The target is a betaproteobacterial sigma-70 family RNA polymerase sigma factor, possibly just one domain of it: MPSGSEAGAPDKGDAKSPAATTRKPAPADEAALLRHIAAGDRQAFEALYRCYFPRLTRFLERVMRRPHTVEEVLNDTMLVVWRKADTFNAQSKVSTWIFSIAYRKALKAIKRFDDPMEPDEERVESTQPGPEGELMHRQRSALLQQQIARMSAEHRTVIELTYYHGCAYKEIAQIMGCPVDTVKTRMFHARRRLRQFLSDRRQEL

The starting design is a 77-residue minibinder: MTEEERRLVFLAKAALVLSIIYQILGDEKFAKEAMELRKELRESDSELINSLSEARDAFERVEERLDEYEKEKKEKQ

At the outset, binder helix 1 lies along a largely helical site where the target's Leu144, Tyr163, Tyr164, Leu194 and Leu198 offer nonpolar surface, bordered by Arg140, Arg191, Arg195 and Arg202. Binder helix 4 covers another patch, around the target's Phe45, Tyr49, Phe53 and Trp82. The structures here are modeled, and every effect on binding is a prediction rather than a measurement. Each round alters the best design so far, the incumbent.

Round 1 tries E3K on helix 1, where Glu3 has no lasting contact with the target. With it in place, the binder is predicted to match the incumbent, which stays. Lys3 also finds no partner, probably why reversing the charge matters little.

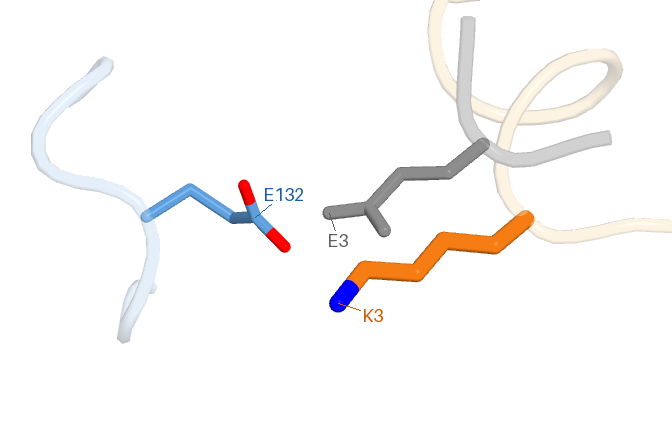
E3K near the target's Glu132, with the old side chain gray, the new one orange and target residues blue. Each close-up shows one of several predicted models, with close polar atoms joined by dashes; the text follows the consensus of the predictions, so the two can differ.

Round 2 is I24S/D27R/R56T. Binder Ile24 nestles against the target's Leu194, Arg195 and Leu198, Asp27 forms a salt bridge with target Arg202, and Arg56 grazes target Arg50. This is expected to prove a far inferior binder, and it cannot be placed reliably. Lost nonpolar bulk and an arginine facing Arg202 are both plausible causes.

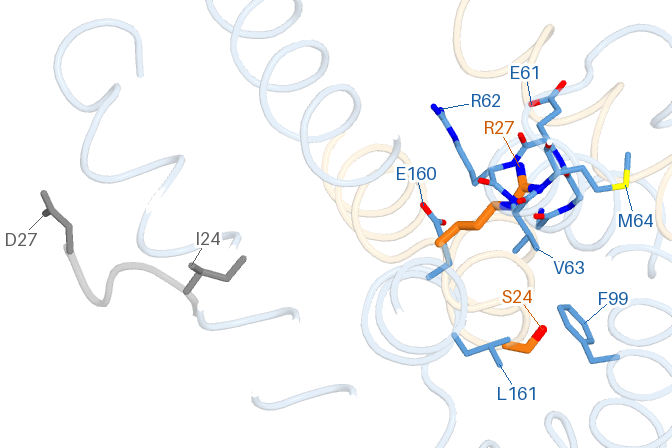
I24S/D27R laid onto the earlier pose, with target residues including Arg62, Phe99 and Leu161.

Round 3 brings F30L/V62T/L66F. Binder Phe30 touches the target's Leu205; Val62 its Tyr49, Asn75 and Leu79; and Leu66 its Arg42, Phe45 and Trp82. Predicted affinity decreases. The binder shifts: Leu30 loses Leu205, Thr62 keeps only Asn75, and Phe66 trades Phe45 for Leu79. The Asp27 salt bridge also breaks, so the cost may be spread across both patches.

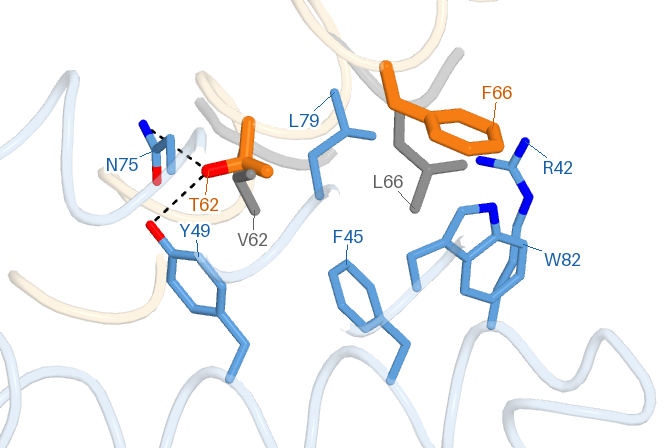
L66F/V62T with the target's Phe45, Tyr49, Asn75, Leu79 and Trp82.

Round 4 introduces K13P at a helix 1 position with no steady target contact. The variant is expected to keep the incumbent's affinity and is not retained. Pro13 makes no contact either. Proline usually strains a helix, so this tolerance deserves caution.

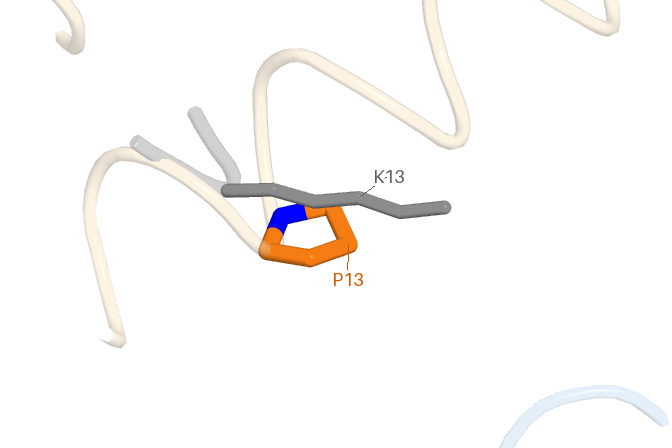
K13P, with no target residue near enough to draw.

Round 5 tests R65K. Binder Arg65 pairs with the target's Asp76 and leans on its Leu79. The modeled binder appears to equal the incumbent, which stands. Lys65 loses Leu79 but preserves the salt bridge, suggesting that either positive side chain serves in this pose.

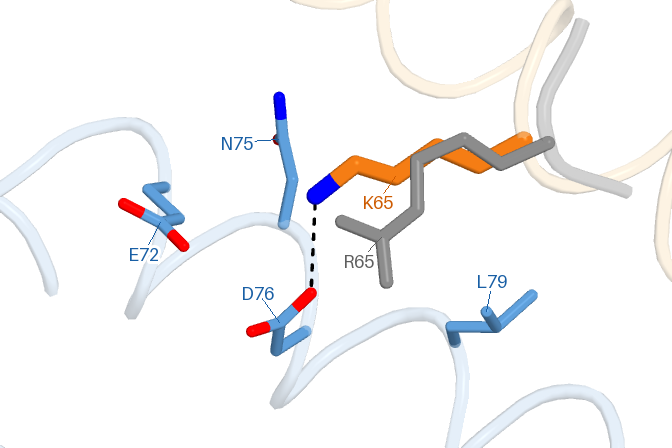
R65K with the target's Glu72, Asn75, Asp76 and Leu79.

Round 6 combines Q23V/D27K/L48Y. Binder Gln23 touches the target's Tyr163 and makes a backbone hydrogen bond with its Arg191, Asp27 pairs with Arg202, and Leu48 is unengaged. The prediction is an inferior binder. Val23 keeps Tyr163 without the hydrogen bond, Lys27 has no partner, and Tyr48 only brushes target Thr22. Losing polar links to the arginine border probably hurts.

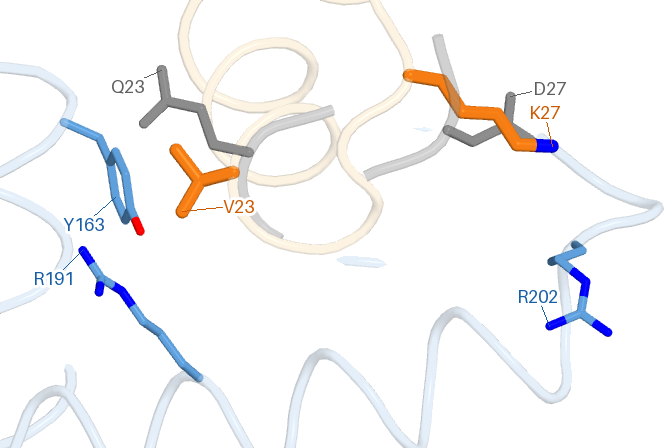
Q23V/D27K with the target's Tyr163, Arg191 and Arg202.

Round 7 is A14V/F30Y/L37E. Binder Ala14 sits against the target's His137, which Leu37 just reaches, while Phe30 meets Leu205. Computed affinity falls sharply, and no dependable pose emerges. Crowding at His137 or added polarity on helix 2 could be responsible, but the effects cannot be separated.

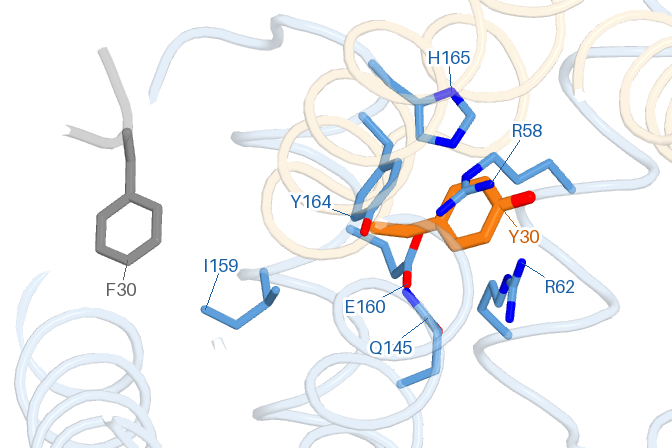
F30Y laid onto the earlier pose, with target residues including Arg58, Arg62 and Tyr164.

Round 8 makes L66M, where binder Leu66 contacts the target's Arg42, Phe45 and Trp82. The variant should retain the incumbent's predicted affinity, and Leu66 stays. Met66 reaches the same residues, as suits a flexible nonpolar side chain of similar size.

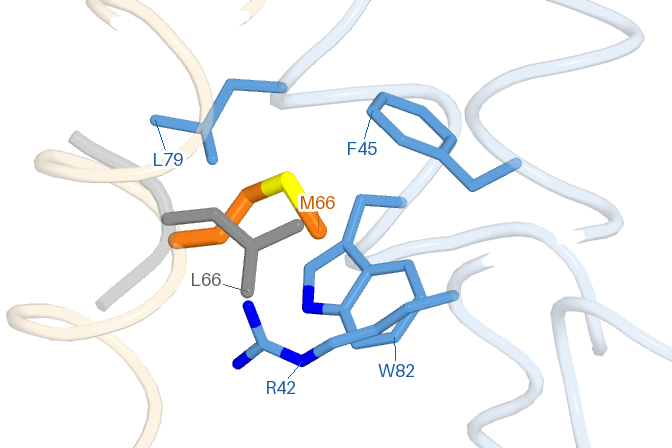
L66M with the target's Arg42, Phe45, Leu79 and Trp82.

Round 9 tries F59I. Binder Phe59, on helix 4, rests against the target's Phe45, Glu46 and Tyr49. With this substitution, the binder is predicted to outbind the incumbent by a wide margin, and it takes over. Ile59 itself has no steady target contact. Instead the pose shifts: helix 4 gives up contacts with Tyr49 and Phe53, and binder Arg65 now lies against target Tyr163 and hydrogen-bonds to its backbone. Removing the ring seems to let the binder settle into a better arrangement, so a residue with many contacts is not necessarily helping.

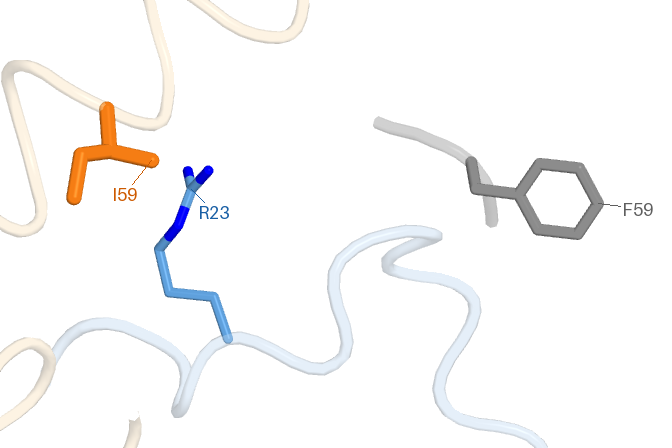
F59I, with the old binder laid onto the new pose, near the target's Arg23.

Round 10, built on the Ile59 design, is L18H/I21V/L25F. Binder Leu18 touches the target's Arg140; Ile21 its Leu205; and Leu25 its Arg195, Leu198 and Ser199. This is expected to be a much poorer binder. His18 meets His137 and hydrogen-bonds to Arg140, Val21 loses Leu205 and scarcely reaches Leu198, and Phe25 exchanges Arg195 for Arg202. The new hydrogen bond apparently cannot offset a poorer nonpolar fit.

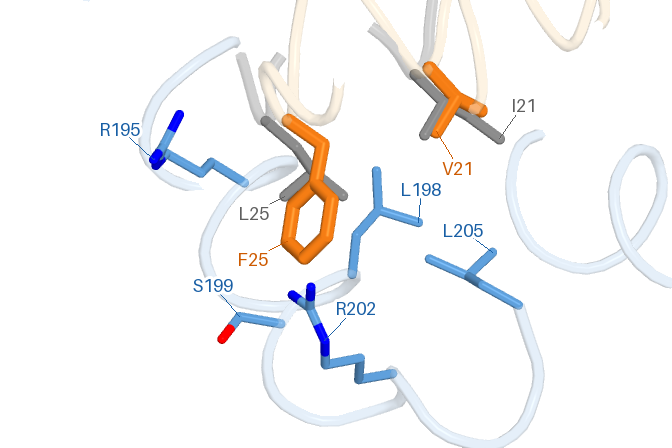
L25F/I21V with the target's Arg195, Leu198, Ser199, Arg202 and Leu205.

Round 11 tests I59K, replacing an isoleucine that stands clear of the target. Predicted affinity is maintained, and Ile59 remains. Lys59 is equally unengaged, which suggests that the earlier gain came from removing phenylalanine more than from adding isoleucine.

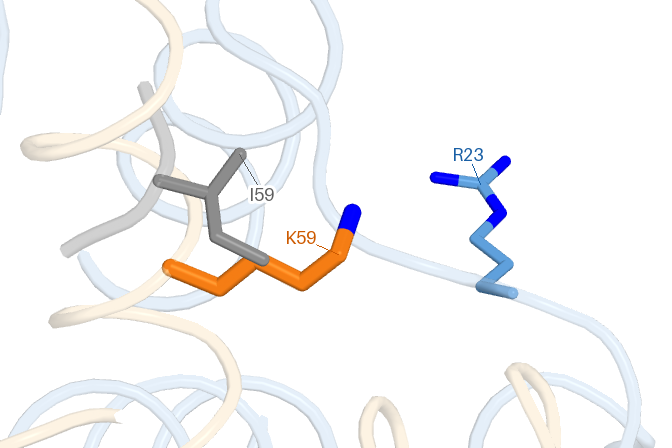
I59K near the target's Arg23.

Round 12 brings I21L/L25I/D57A. Binder Ile21 meets the target's Leu205, Leu25 its Arg195, Leu198 and Ser199, and Asp57 skims its Arg55. The variant is predicted to hold the incumbent's affinity without displacing it. Leu21 adds Arg140 and Leu198, Ile25 keeps only Leu198, and Ala57 touches nothing. Swapping isomers conserves nonpolar volume, so the gains and losses may cancel.

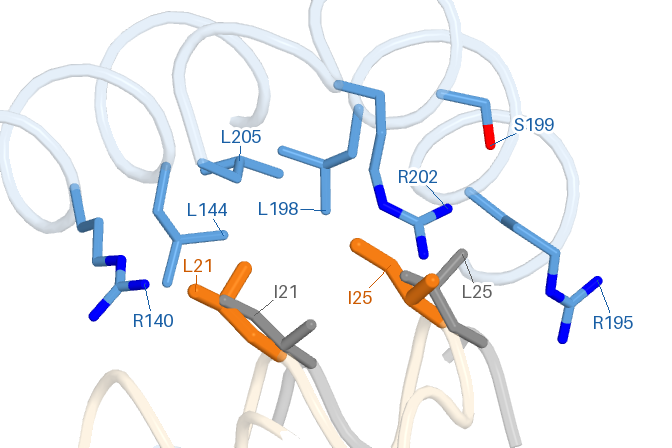
L25I/I21L with target residues including Arg140, Arg195, Leu198 and Leu205.

Round 13 is K13D/I20Y/S53G. Binder Lys13 is free, Ile20 fits among the target's Leu144, Tyr163 and Tyr164, and Ser53 touches target Pro54. The modeled binder appears to fall far short of the incumbent. Asp13 gains a salt bridge to target Arg58, Tyr20 keeps its neighbors and hydrogen-bonds to the Tyr164 backbone, and Gly53 loses contact. The pose moves, however, parting Arg65 from Tyr163 and returning binder Ala55 to Phe53. The bulkier tyrosine or the helix-loosening glycine may undo the arrangement reached in round 9.

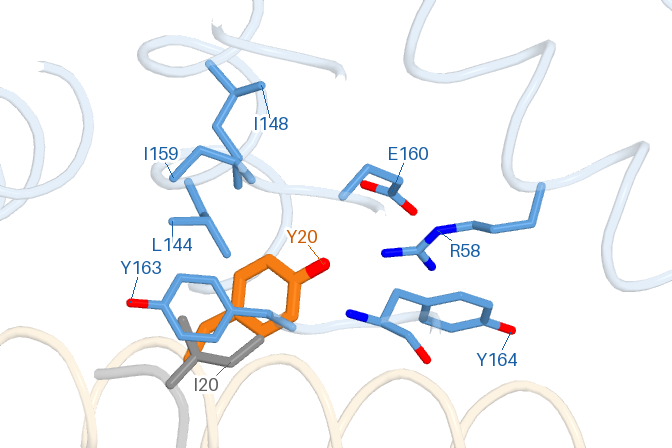
I20Y with target residues including Arg58, Leu144, Tyr163 and Tyr164.

Round 14 combines I24Y/L25F/R65I. Binder Ile24 and Leu25 share the surface around the target's Arg195 and Leu198, while Arg65 hydrogen-bonds to the backbone of its Thr162 and Tyr163. The result is predicted to be a far weaker binder, with no trustworthy placement. Adjacent aromatic rings may overfill this surface, though Arg65's hydrogen bonds are forfeited too.

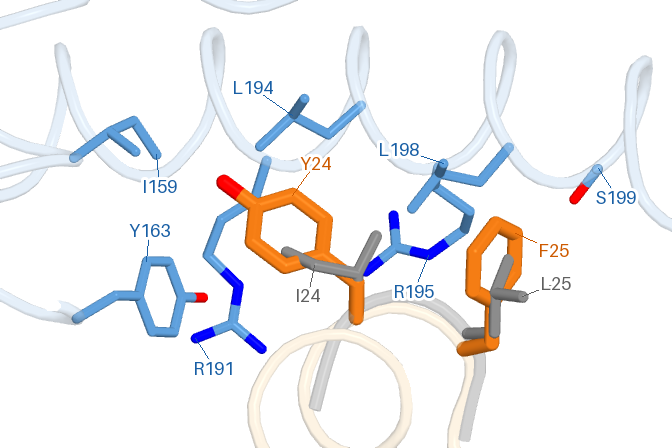
I24Y/L25F laid onto the earlier pose, with target residues including Tyr163, Leu194, Arg195 and Leu198.

Round 15 makes F30G, where binder Phe30 on helix 2 contacts the target's Leu205. Computed affinity drops steeply. Gly30 touches nothing, the pose shifts, and the salt bridges from binder Asp27 to Arg202 and from Glu33 to Arg140 vanish. The ring probably braces this part of the interface, and glycine may also destabilize the helix.

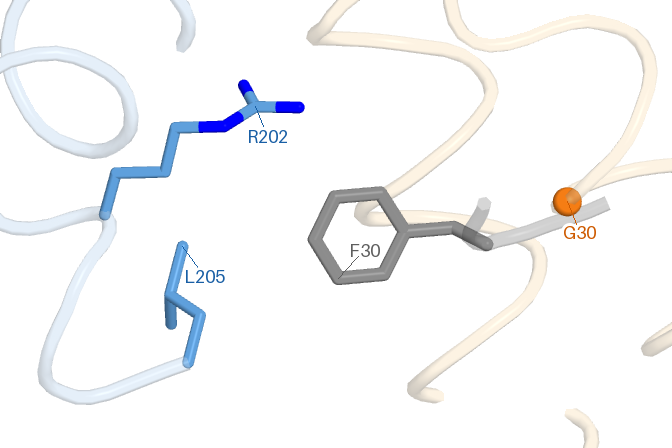
F30G with the target's Arg202 and Leu205.

Round 16 tries I21R/I59Y/R61W. Binder Ile21 touches the target's Leu205, Ile59 is free, and Arg61 lies along target Tyr164, His165 and Gly166. The variant is expected to lose much of its affinity, and its position is too uncertain to read contacts from. A charge at nonpolar position 21, a ring restored at 59 and the loss of Arg61 are all suspects.

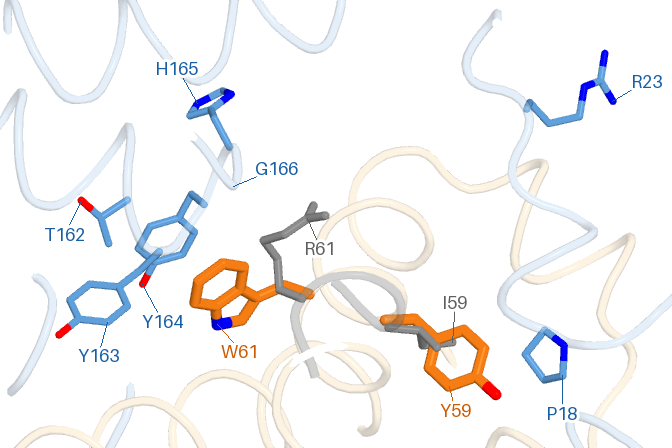
R61W/I59Y with target residues including Arg23, Tyr164, His165 and Gly166.

Round 17 is F10V/E54L/E63N. Binder Phe10 rests against the target's Glu134 and Arg138, Glu54 grazes its Arg58, and Glu63 has no partner. The binder is predicted to underperform the incumbent badly. Val10 keeps only Glu134, Leu54 brushes target Phe53, and Asn63 hydrogen-bonds to target Glu46. Helix 4 returns to Tyr49 and Phe53 as Arg65 leaves Tyr163, a reversal that may explain the loss along with the missing ring at position 10.

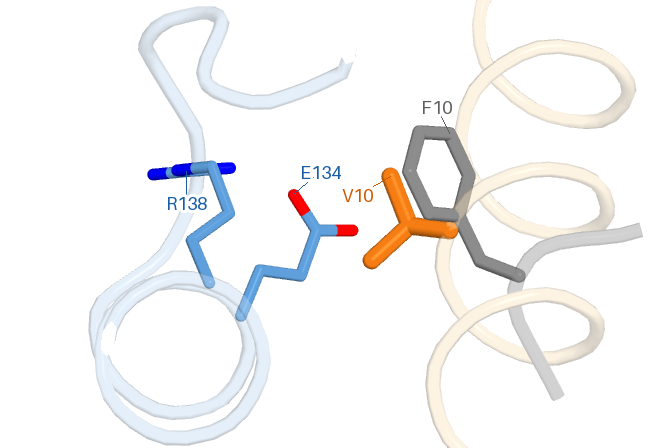
F10V with the target's Glu134 and Arg138.

Round 18 brings F10Y/V17A/R65W. Binder Phe10 contacts the target's Glu134 and Arg138, Val17 its Arg140 and Ser141, and Arg65 the backbone of its Thr162 and Tyr163. This is predicted to prove a superior binder, and it becomes the incumbent. Tyr10 keeps Arg138, Ala17 keeps Ser141, and Trp65 has no steady contact. Elsewhere, binder Leu37 meets His137, Glu54 closes on target Arg58, and Asp57 forms a salt bridge with that arginine. These gains may reflect closer seating, but no single substitution can be credited.

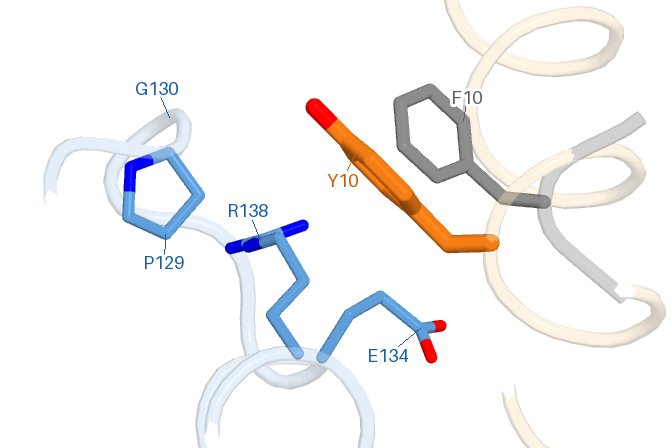
F10Y with the target's Pro129, Gly130, Glu134 and Arg138.

The best design overall carries F10Y/V17A/F59I/R65W, has a confidently modeled interface and is predicted to bind far better than the start: MTEEERRLVYLAKAALALSIIYQILGDEKFAKEAMELRKELRESDSELINSLSEARDAIERVEEWLDEYEKEKKEKQ

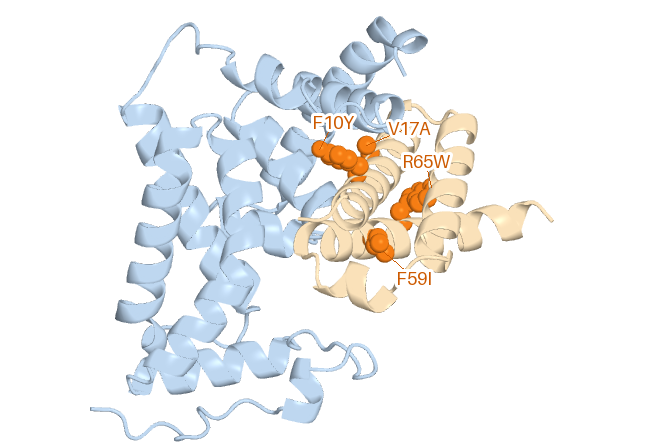
The final complex, with the target pale blue, the binder pale orange and side chains that differ from the start as orange spheres.

For this target, the predictions favor a binder whose helix 1 presents medium-sized aliphatic side chains: Ile20 against the target's Leu144, Tyr163 and Tyr164, Ile24 against Leu194, Arg195 and Leu198, and leucine or isoleucine at 21 and 25. They also favor an aromatic ring at binder position 10 beside Arg138, small residues at 14 and 17, and Phe30 against Leu205. Around this core, binder Asp27, Glu33 and Asp57 complement the target's Arg202, Arg140 and Arg58, while Gln23 and Arg61 flank its Tyr163 to Gly166 stretch.

The clearest things to avoid, each isolated by a single substitution, are phenylalanine at binder position 59 and glycine at 30. Variants with a positive charge at 21 or 27, or aromatic rings at 20, 24 or 25, are also predicted to bind worse, although those substitutions always come with others. Contacts that draw helix 4 back toward the target's Tyr49 and Phe53 likewise accompany weaker predicted binding.